User: My target is a DUF2171 domain-containing protein from Moraxellaceae, and my binder is an antibody Fv.

Target: MDLAEQLAVFAEKGNQQRIHLTDGRTLQGWIMEIREDDLLMSTGFSEKQGKDDWIPFTSIHLDQLQYWDTQQSLWAPFTIDPQ

Starting design: VH: EVQLVESGGGLVQPGGSLRLSCAASGFLLYVNLINWVRQAPGKGLEWVGEIDRRLNGGTTHYAESVKGRFTISRDDSKNSLYLQMNSLKTEDTAVYYCARDSPAKLPNGRQGPVVGPWGQGTTVTVSS VL: DIVMTQTPLSLSVTPGQPASISCKSSQSLVDSNGNTLLNWVLQKPGQSPQRLIYEASNRASGVPDRFSGSGSGTDFTLKISRVEAEDVGVYYCMQILSPLTFGQGTKLEIK

Computed backbone of the complex, before any changes:
Amino acid sequence: MDLAEQLAVFAEKGNQQRIHLTDGRTLQGWIMEIREDDLLMSTGFSEKQGKDDWIPFTSIHLDQLQYWDTQQSLWAPFTIDPQ
Amino acid sequence: EVQLVESGGGLVQPGGSLRLSCAASGFLLYVNLINWVRQAPGKGLEWVGEIDRRLNGGTTHYAESVKGRFTISRDDSKNSLYLQMNSLKTEDTAVYYCARDSPAKLPNGRQGPVVGPWGQGTTVTVSS
Amino acid sequence: DIVMTQTPLSLSVTPGQPASISCKSSQSLVDSNGNTLLNWVLQKPGQSPQRLIYEASNRASGVPDRFSGSGSGTDFTLKISRVEAEDVGVYYCMQILSPLTFGQGTKLEIK
């Protein structure tokens, strides 16, 4: 599986996804679209107007992907296969 | 913007063959489930078949009316999929659309599981 | 396959008046997670189908609030509170449980 396919699998994990950006931000919400080099992240769910941003894969710490595991009530890691 | 564009339609005799194409832009076909849907002149919408995401093996399914005659395939390098139609019949005359299944509903009521975007369609006429 | 039945098949409405379209499925459209897999699409004249309502009652992005969907199980309704000229076209209910099947369509015209 290539990186886009693996991130598409990640987008389906749990109720929400959490990603950590190289600029220090943490984004939590839903991954809406996957392109070759970026993904569309929807955040701000508790606000009246949601916020959608295209996030380049290169700006994501790919070793720090997390999803909400409802059964365990915790943020679980999601692992990218580097090959 | 996300877009699907069908092409390859035309006039063909009964028993003939035709290959339709569907090109995507703004998203990757192989991470999505894609449908072929058709509409005969003056009639409603009819599902023809689907191709699943590559990670699920790219599995295809077909309507009973076309099974054994039609084949869906995908070329990931061109971000395109194809409908190979063999042994065509007059009842296959229709406008053919490709359309993406949407992801599951979001909790906040944003975009959910709908069929779309739809392409503009390509017309196939099977006539003597 | 799940049979979808729409009524009426044709509807002529004076602008500003309400419209109501019924859709009935041959079996329940509720999946194992409790989601109702019933959508409505609109095909405007000369156009491809476009998204309208998903999961029986949720408006797709950009759809005006005069459109509303309701129902569960096997009986569903699409309502337009005040029909406008831009609403003309053919409305289809469809189910996505598997495989996709469509109602016959309801043609909406302005009187």

Where do they meet?

Advisor: The VH loops cover an acidic stretch of the target, Asp2 and the helix bearing Glu5 and Glu12, plus the region from Trp30 to Glu36 and its neighbours. Numbering is sequential along each chain. All structures and binding effects here are computed predictions, not measurements.

User: I'm planning VH R53H, where Arg53 forms a salt bridge with target Glu12. What happens to binding?

Advisor: Predicted binding decreases sharply, and no reliable pose emerges. Histidine is shorter and mostly neutral, so it probably cannot maintain the bridge.

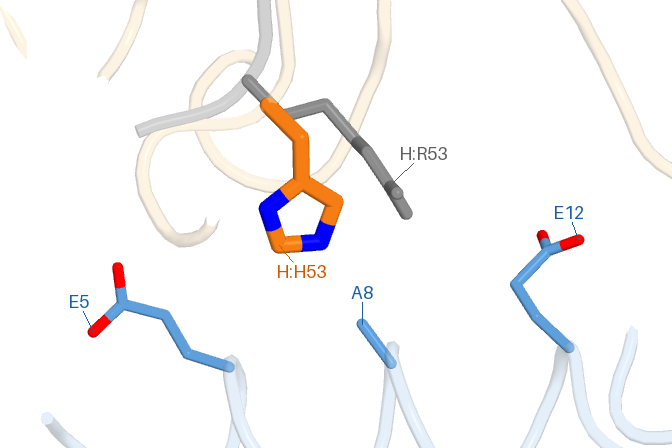
VH R53H near target Glu5, Ala8 and Glu12, with the old side chain gray, the new one orange and target residues blue. The close-ups each come from a single predicted structure, whose polar contacts are dashed; the description keeps to bonds found in a majority of the models.

User: Is VH R53Y, replacing the same arginine, predicted to bind more tightly than the parent, the best design so far?

Advisor: No, far less tightly in the prediction, with no dependable pose. Tyrosine has more reach than histidine, which suggests the missing charge is the problem.

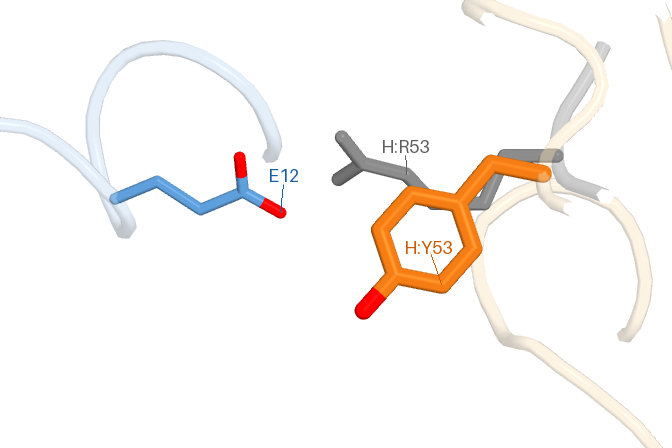
VH R53Y beside target Glu12.

User: VH Arg54 bridges to target Asp2 and Glu5. Can I order R54H without worrying about losing binding?

Advisor: No, predicted binding drops steeply. The new contacts are uncertain, but histidine seems a poor substitute for a long cation between acidic side chains.

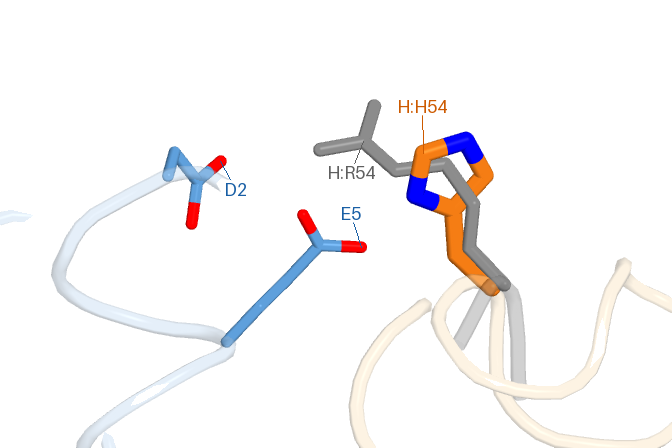
VH R54H beside target Asp2 and Glu5.

User: VH Arg100 pairs with target Glu33. What happens if I introduce R100F?

Advisor: Modelled binding decreases greatly, and the Fv cannot be placed with confidence. Phenylalanine has no charge to offer Glu33, a likely cause.

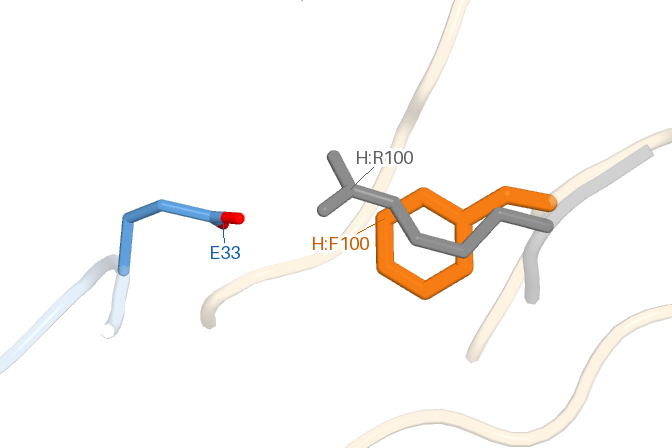
VH R100F beside target Glu33.

User: VH Gly26 grazes target Arg35, and VH Val31 rests against target Glu5 and Ala8. Is G26E+V31Y expected to bind more tightly than the parent?

Advisor: No, it is predicted to bind much less tightly, with no clear pose. Tyrosine may crowd the helix, though either edit could be responsible.

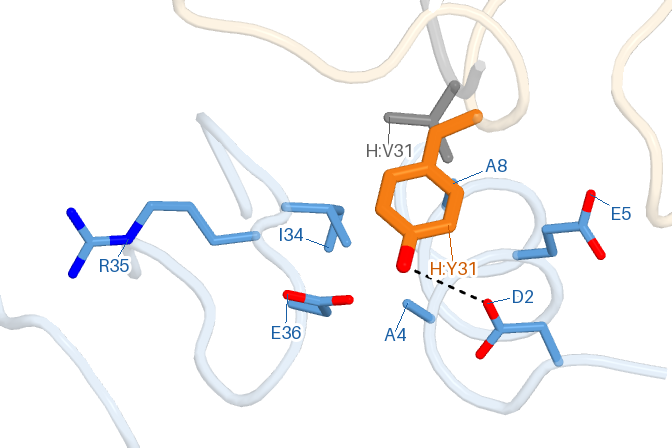
VH V31Y among target residues including Glu5, Ala8 and Ile34.

User: Can I safely order VH R53S+S102A? Arg53 has its bridge to target Glu12, while Ser102 makes no lasting contact.

Advisor: No, binding is expected to drop. Neither new residue holds onto the target. Losing the bridge is the likelier cause, given the other replacements of Arg53.

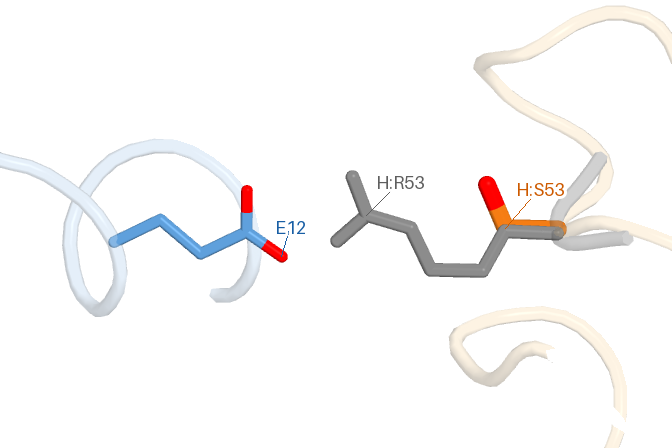
VH R53S beside target Glu12.

User: I'm planning VH R54Y+R110Y. Arg54 pairs with target Asp2 and Glu5; Arg110 bridges to target Asp52 and hydrogen-bonds to Ser42. What happens?

Advisor: Computed binding decreases sharply, leaving the pose unresolved. Removing positive charges that face acidic residues probably hurts, but each edit's share is unknown.

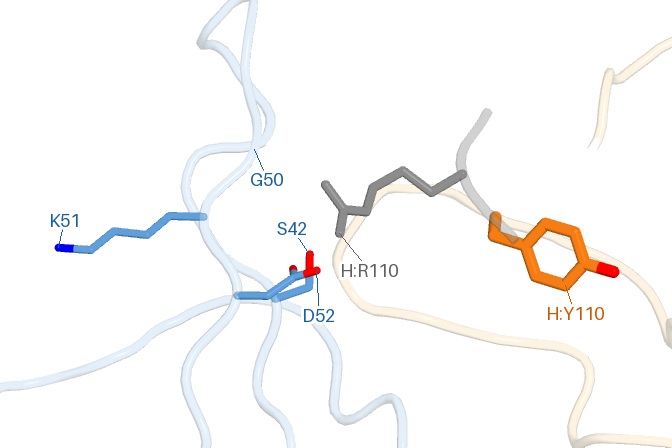
VH R110Y laid onto the parent's pose, near target Ser42 and Asp52.

User: VH Val31 lies against the target helix, and VH Leu55 against target Met1. Is V31F+L55K predicted to bind more tightly?

Advisor: No, far less tightly by prediction, and without a trustworthy pose. An aromatic ring at VH position 31 may again be too bulky, although the lysine could also be at fault.

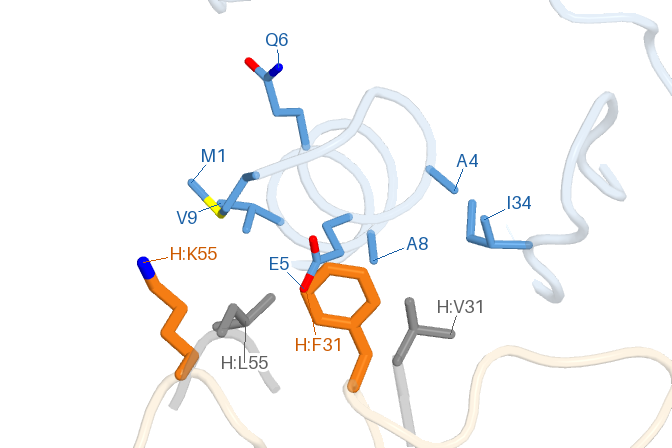
VH V31F+L55K laid onto the parent's pose, near target Met1, Glu5, Ala8 and Val9.

User: VH Pro103 has no stable contact with the target. Can I order P103L without losing binding?

Advisor: Yes, predicted binding improves, and this design becomes the parent. Leu103 only brushes target Met32, but the pose shifts. VH Lys105 now lies against target Trp30 and hydrogen-bonds to Ser42, and the VH Gly109 backbone hydrogen-bonds to Trp30. Meanwhile, VH Arg110 lets go of target Ser42 and Asp52. Removing proline's backbone constraint may let CDR-H3 settle differently.

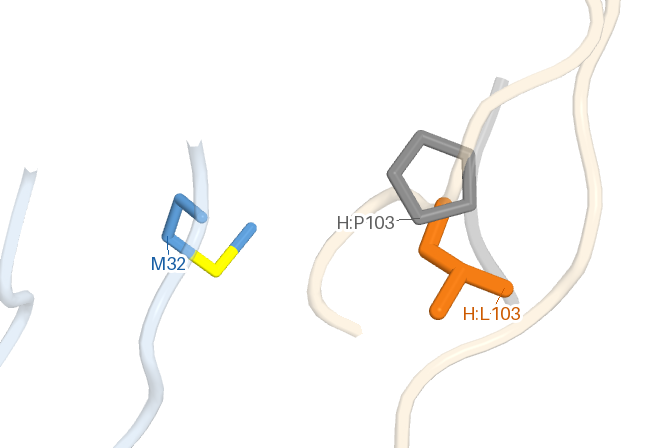
VH P103L beside target Met32.

User: In this parent, VH Leu55 touches target Met1, and its backbone hydrogen-bonds to Glu5. What happens with L55I?

Advisor: Predicted binding stays about the same, so the parent keeps leucine. Isoleucine contacts Met1 and Glu5, and its similar size and hydrophobicity probably make this an even trade.

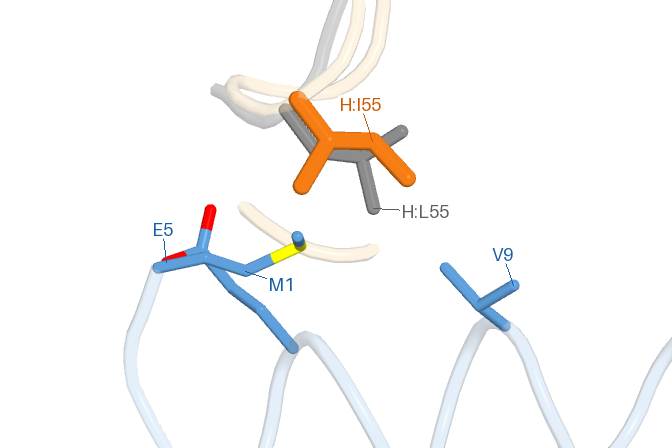
VH L55I near target Met1, Glu5 and Val9.

User: VH Gly109 hydrogen-bonds through its backbone to target Trp30. Is G109L expected to bind more tightly than the parent?

Advisor: No, less tightly in the model. Leucine leans on Trp30, but the backbone bond goes and the pose moves. VH Leu103 gains contact with target Glu33 and Ile34, and VH Asn108 with Trp30. However, VH Lys105 loses target Trp30 and Ser42, and VH Gln111 loses Trp30. Glycine may permit a loop shape worth more than the added packing.

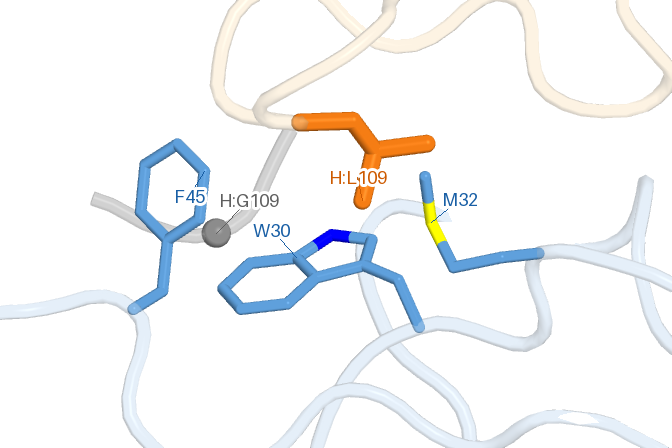
VH G109L near target Trp30, Met32 and Phe45, with the parent laid onto the new pose.

User: Can I safely order VH Y30A+G109Q? Tyr30 hydrogen-bonds to target Asp2 and lies against Asp2 and Glu5, while Gly109 bonds to target Trp30.

Advisor: No, expected binding drops a long way, with no credible pose. Alanine removes the ring and hydroxyl, and glutamine may disturb CDR-H3, but the effects cannot be separated.

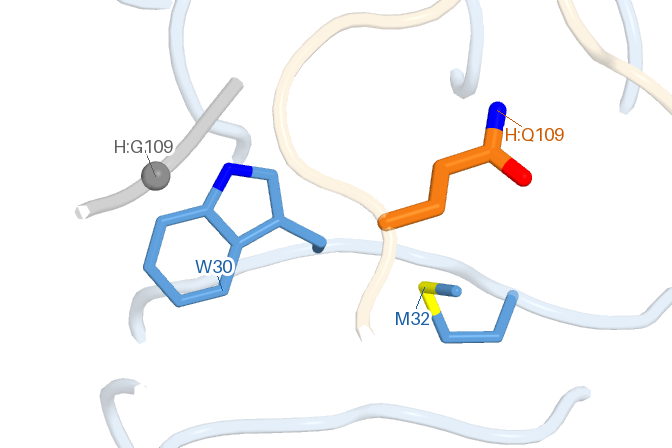
VH G109Q laid onto the parent's pose, near target Trp30 and Met32.

User: I'm planning VH L28W+Y30K+K105S. Leu28 touches target Arg35 and Glu36, and Tyr30 touches target Asp2 and Glu5. Lys105 lies along target Trp30 and Met32, hydrogen-bonding to Ser42 and the Gly44 backbone. What happens?

Advisor: Predicted binding decreases heavily, and the placement is uncertain. Serine is probably too short to replace Lys105, and tryptophan may crowd its site, but no single edit can be blamed.

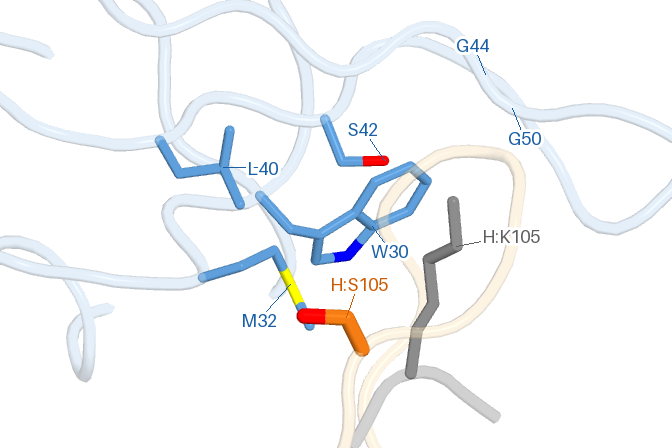
VH K105S laid onto the parent's pose, near target Trp30, Met32, Ser42 and Gly44.

User: Is VH Y30K+L55W expected to bind more tightly than the parent? Tyr30 meets target Asp2 and Glu5, and Leu55 meets target Met1 and Glu5.

Advisor: Yes, it is predicted to bind more tightly and becomes the parent. Lys30 forms salt bridges with target Asp2 and Glu36. Trp55 keeps the backbone bond to Glu5 and spreads over target Met1, Glu5, Val9 and Glu12. Charge pairing, broader coverage of the helix, or both could explain the gain.

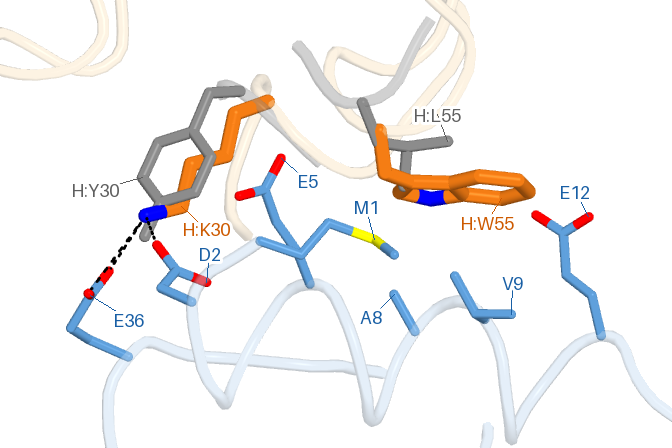
VH Y30K+L55W near target Met1, Asp2, Glu5, Val9, Glu12 and Glu36.

User: Can I order VH K30Y+R53K+G116Y without losing binding? Lys30 has those bridges, Arg53 pairs with target Glu12, and Gly116 has no persistent contact.

Advisor: Yes, binding is predicted to improve, making this the parent. Tyr30 recovers its contacts with target Asp2 and Glu5, Lys53 keeps the Glu12 bridge, and VH Trp55 also reaches target Ala8. Tyr116 makes no consistent contact. Lysine seems to supply the charge needed at position 53, but the contacts do not reveal which edit brings the gain.

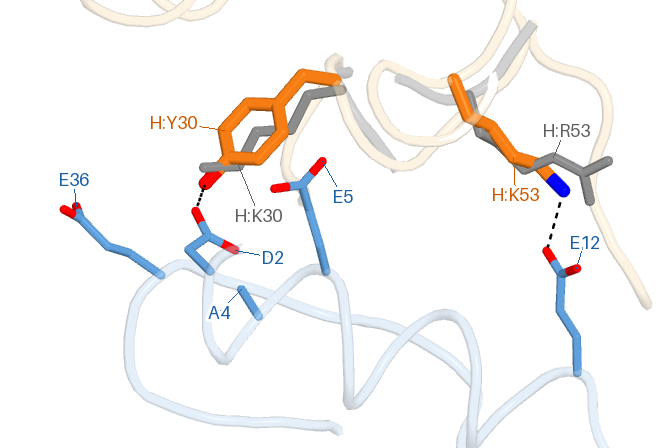
VH K30Y+R53K near target Asp2, Glu5, Glu12 and Glu36.

User: VH Gly26 skims target Glu33, Arg35 and Trp54, and VH Tyr30 is back against target Asp2 and Glu5. What happens with G26D+Y30G?

Advisor: Computed binding decreases. Asp26 gains a salt bridge to Arg35, but Gly30 has no regular contact. Losing the tyrosine plausibly outweighs the new bridge, though neither edit appears alone.

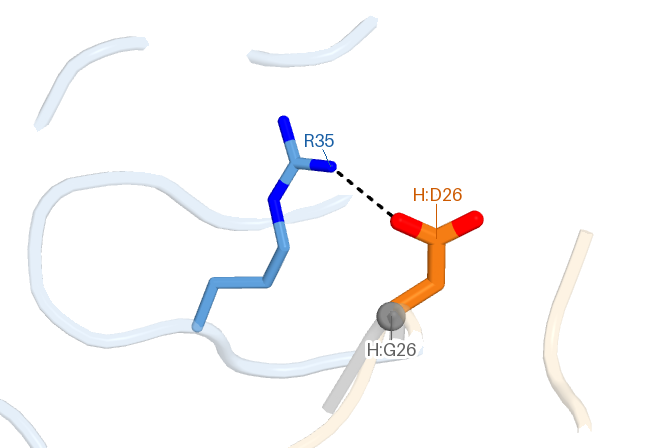
VH G26D beside target Arg35.

User: Is VH R54G+L103Y+G109D predicted to bind more tightly than the parent? Arg54 bridges to target Asp2 and Glu5, Leu103 lightly touches target Met32, and Gly109 bonds to target Trp30.

Advisor: No, far less tightly according to the prediction, with no settled pose. This fits the earlier losses on replacing Arg54 or Gly109, while the part played by Tyr103 is unknown.

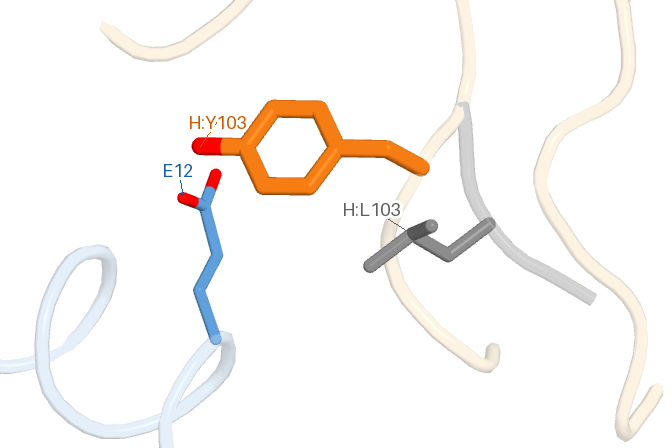
VH L103Y laid onto the parent's pose, with target Glu12.

User: Which design is best overall?

Advisor: The one carrying VH R53K+L55W+P103L+G116Y, with VL unchanged. Its predicted binding is far better than the starting design's, and its interface is modelled with confidence.

Its sequence: VH: EVQLVESGGGLVQPGGSLRLSCAASGFLLYVNLINWVRQAPGKGLEWVGEIDKRWNGGTTHYAESVKGRFTISRDDSKNSLYLQMNSLKTEDTAVYYCARDSLAKLPNGRQGPVVYPWGQGTTVTVSS VL: DIVMTQTPLSLSVTPGQPASISCKSSQSLVDSNGNTLLNWVLQKPGQSPQRLIYEASNRASGVPDRFSGSGSGTDFTLKISRVEAEDVGVYYCMQILSPLTFGQGTKLEIK

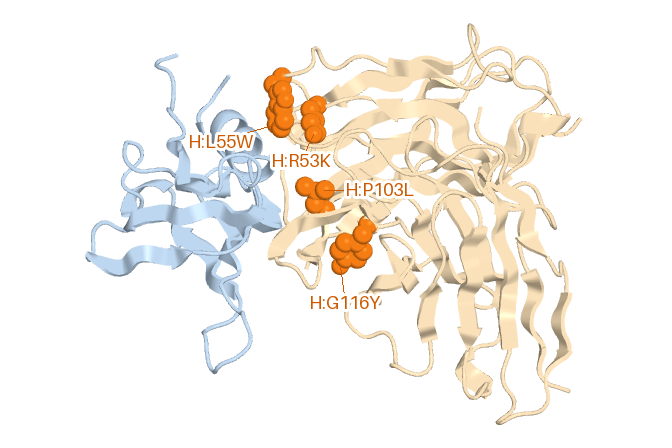
The whole final complex, with the target pale blue, the binder pale orange and side chains that differ from the start as orange spheres.

User: What does this target want from a binder?

Advisor: The predictions favor positive side chains facing its acidic residues: lysine or arginine at VH position 53 for target Glu12, VH Arg54 for Asp2 and Glu5, and VH Arg100 for Glu33.

Around those charges, they favor close packing. VH Val31 and the broad ring of VH Trp55 cover the target helix, although tryptophan's benefit is never isolated. VH Leu28 rests on target Arg35 and Glu36 and pairs its backbone with that of Ile34. At VH position 30, either tyrosine or lysine can engage target Asp2.

In CDR-H3, they favor leucine over proline at position 103, with VH Lys105, Gly109 and Gln111 gathered around target Trp30, and Lys105 also reaching Met32 and Ser42.

They argue against neutralizing VH positions 53, 54 or 100, or replacing Gly109. On weaker evidence, from combined edits, they also disfavor an aromatic ring at VH position 31, a tiny residue at 30 and a shortened side chain at 105.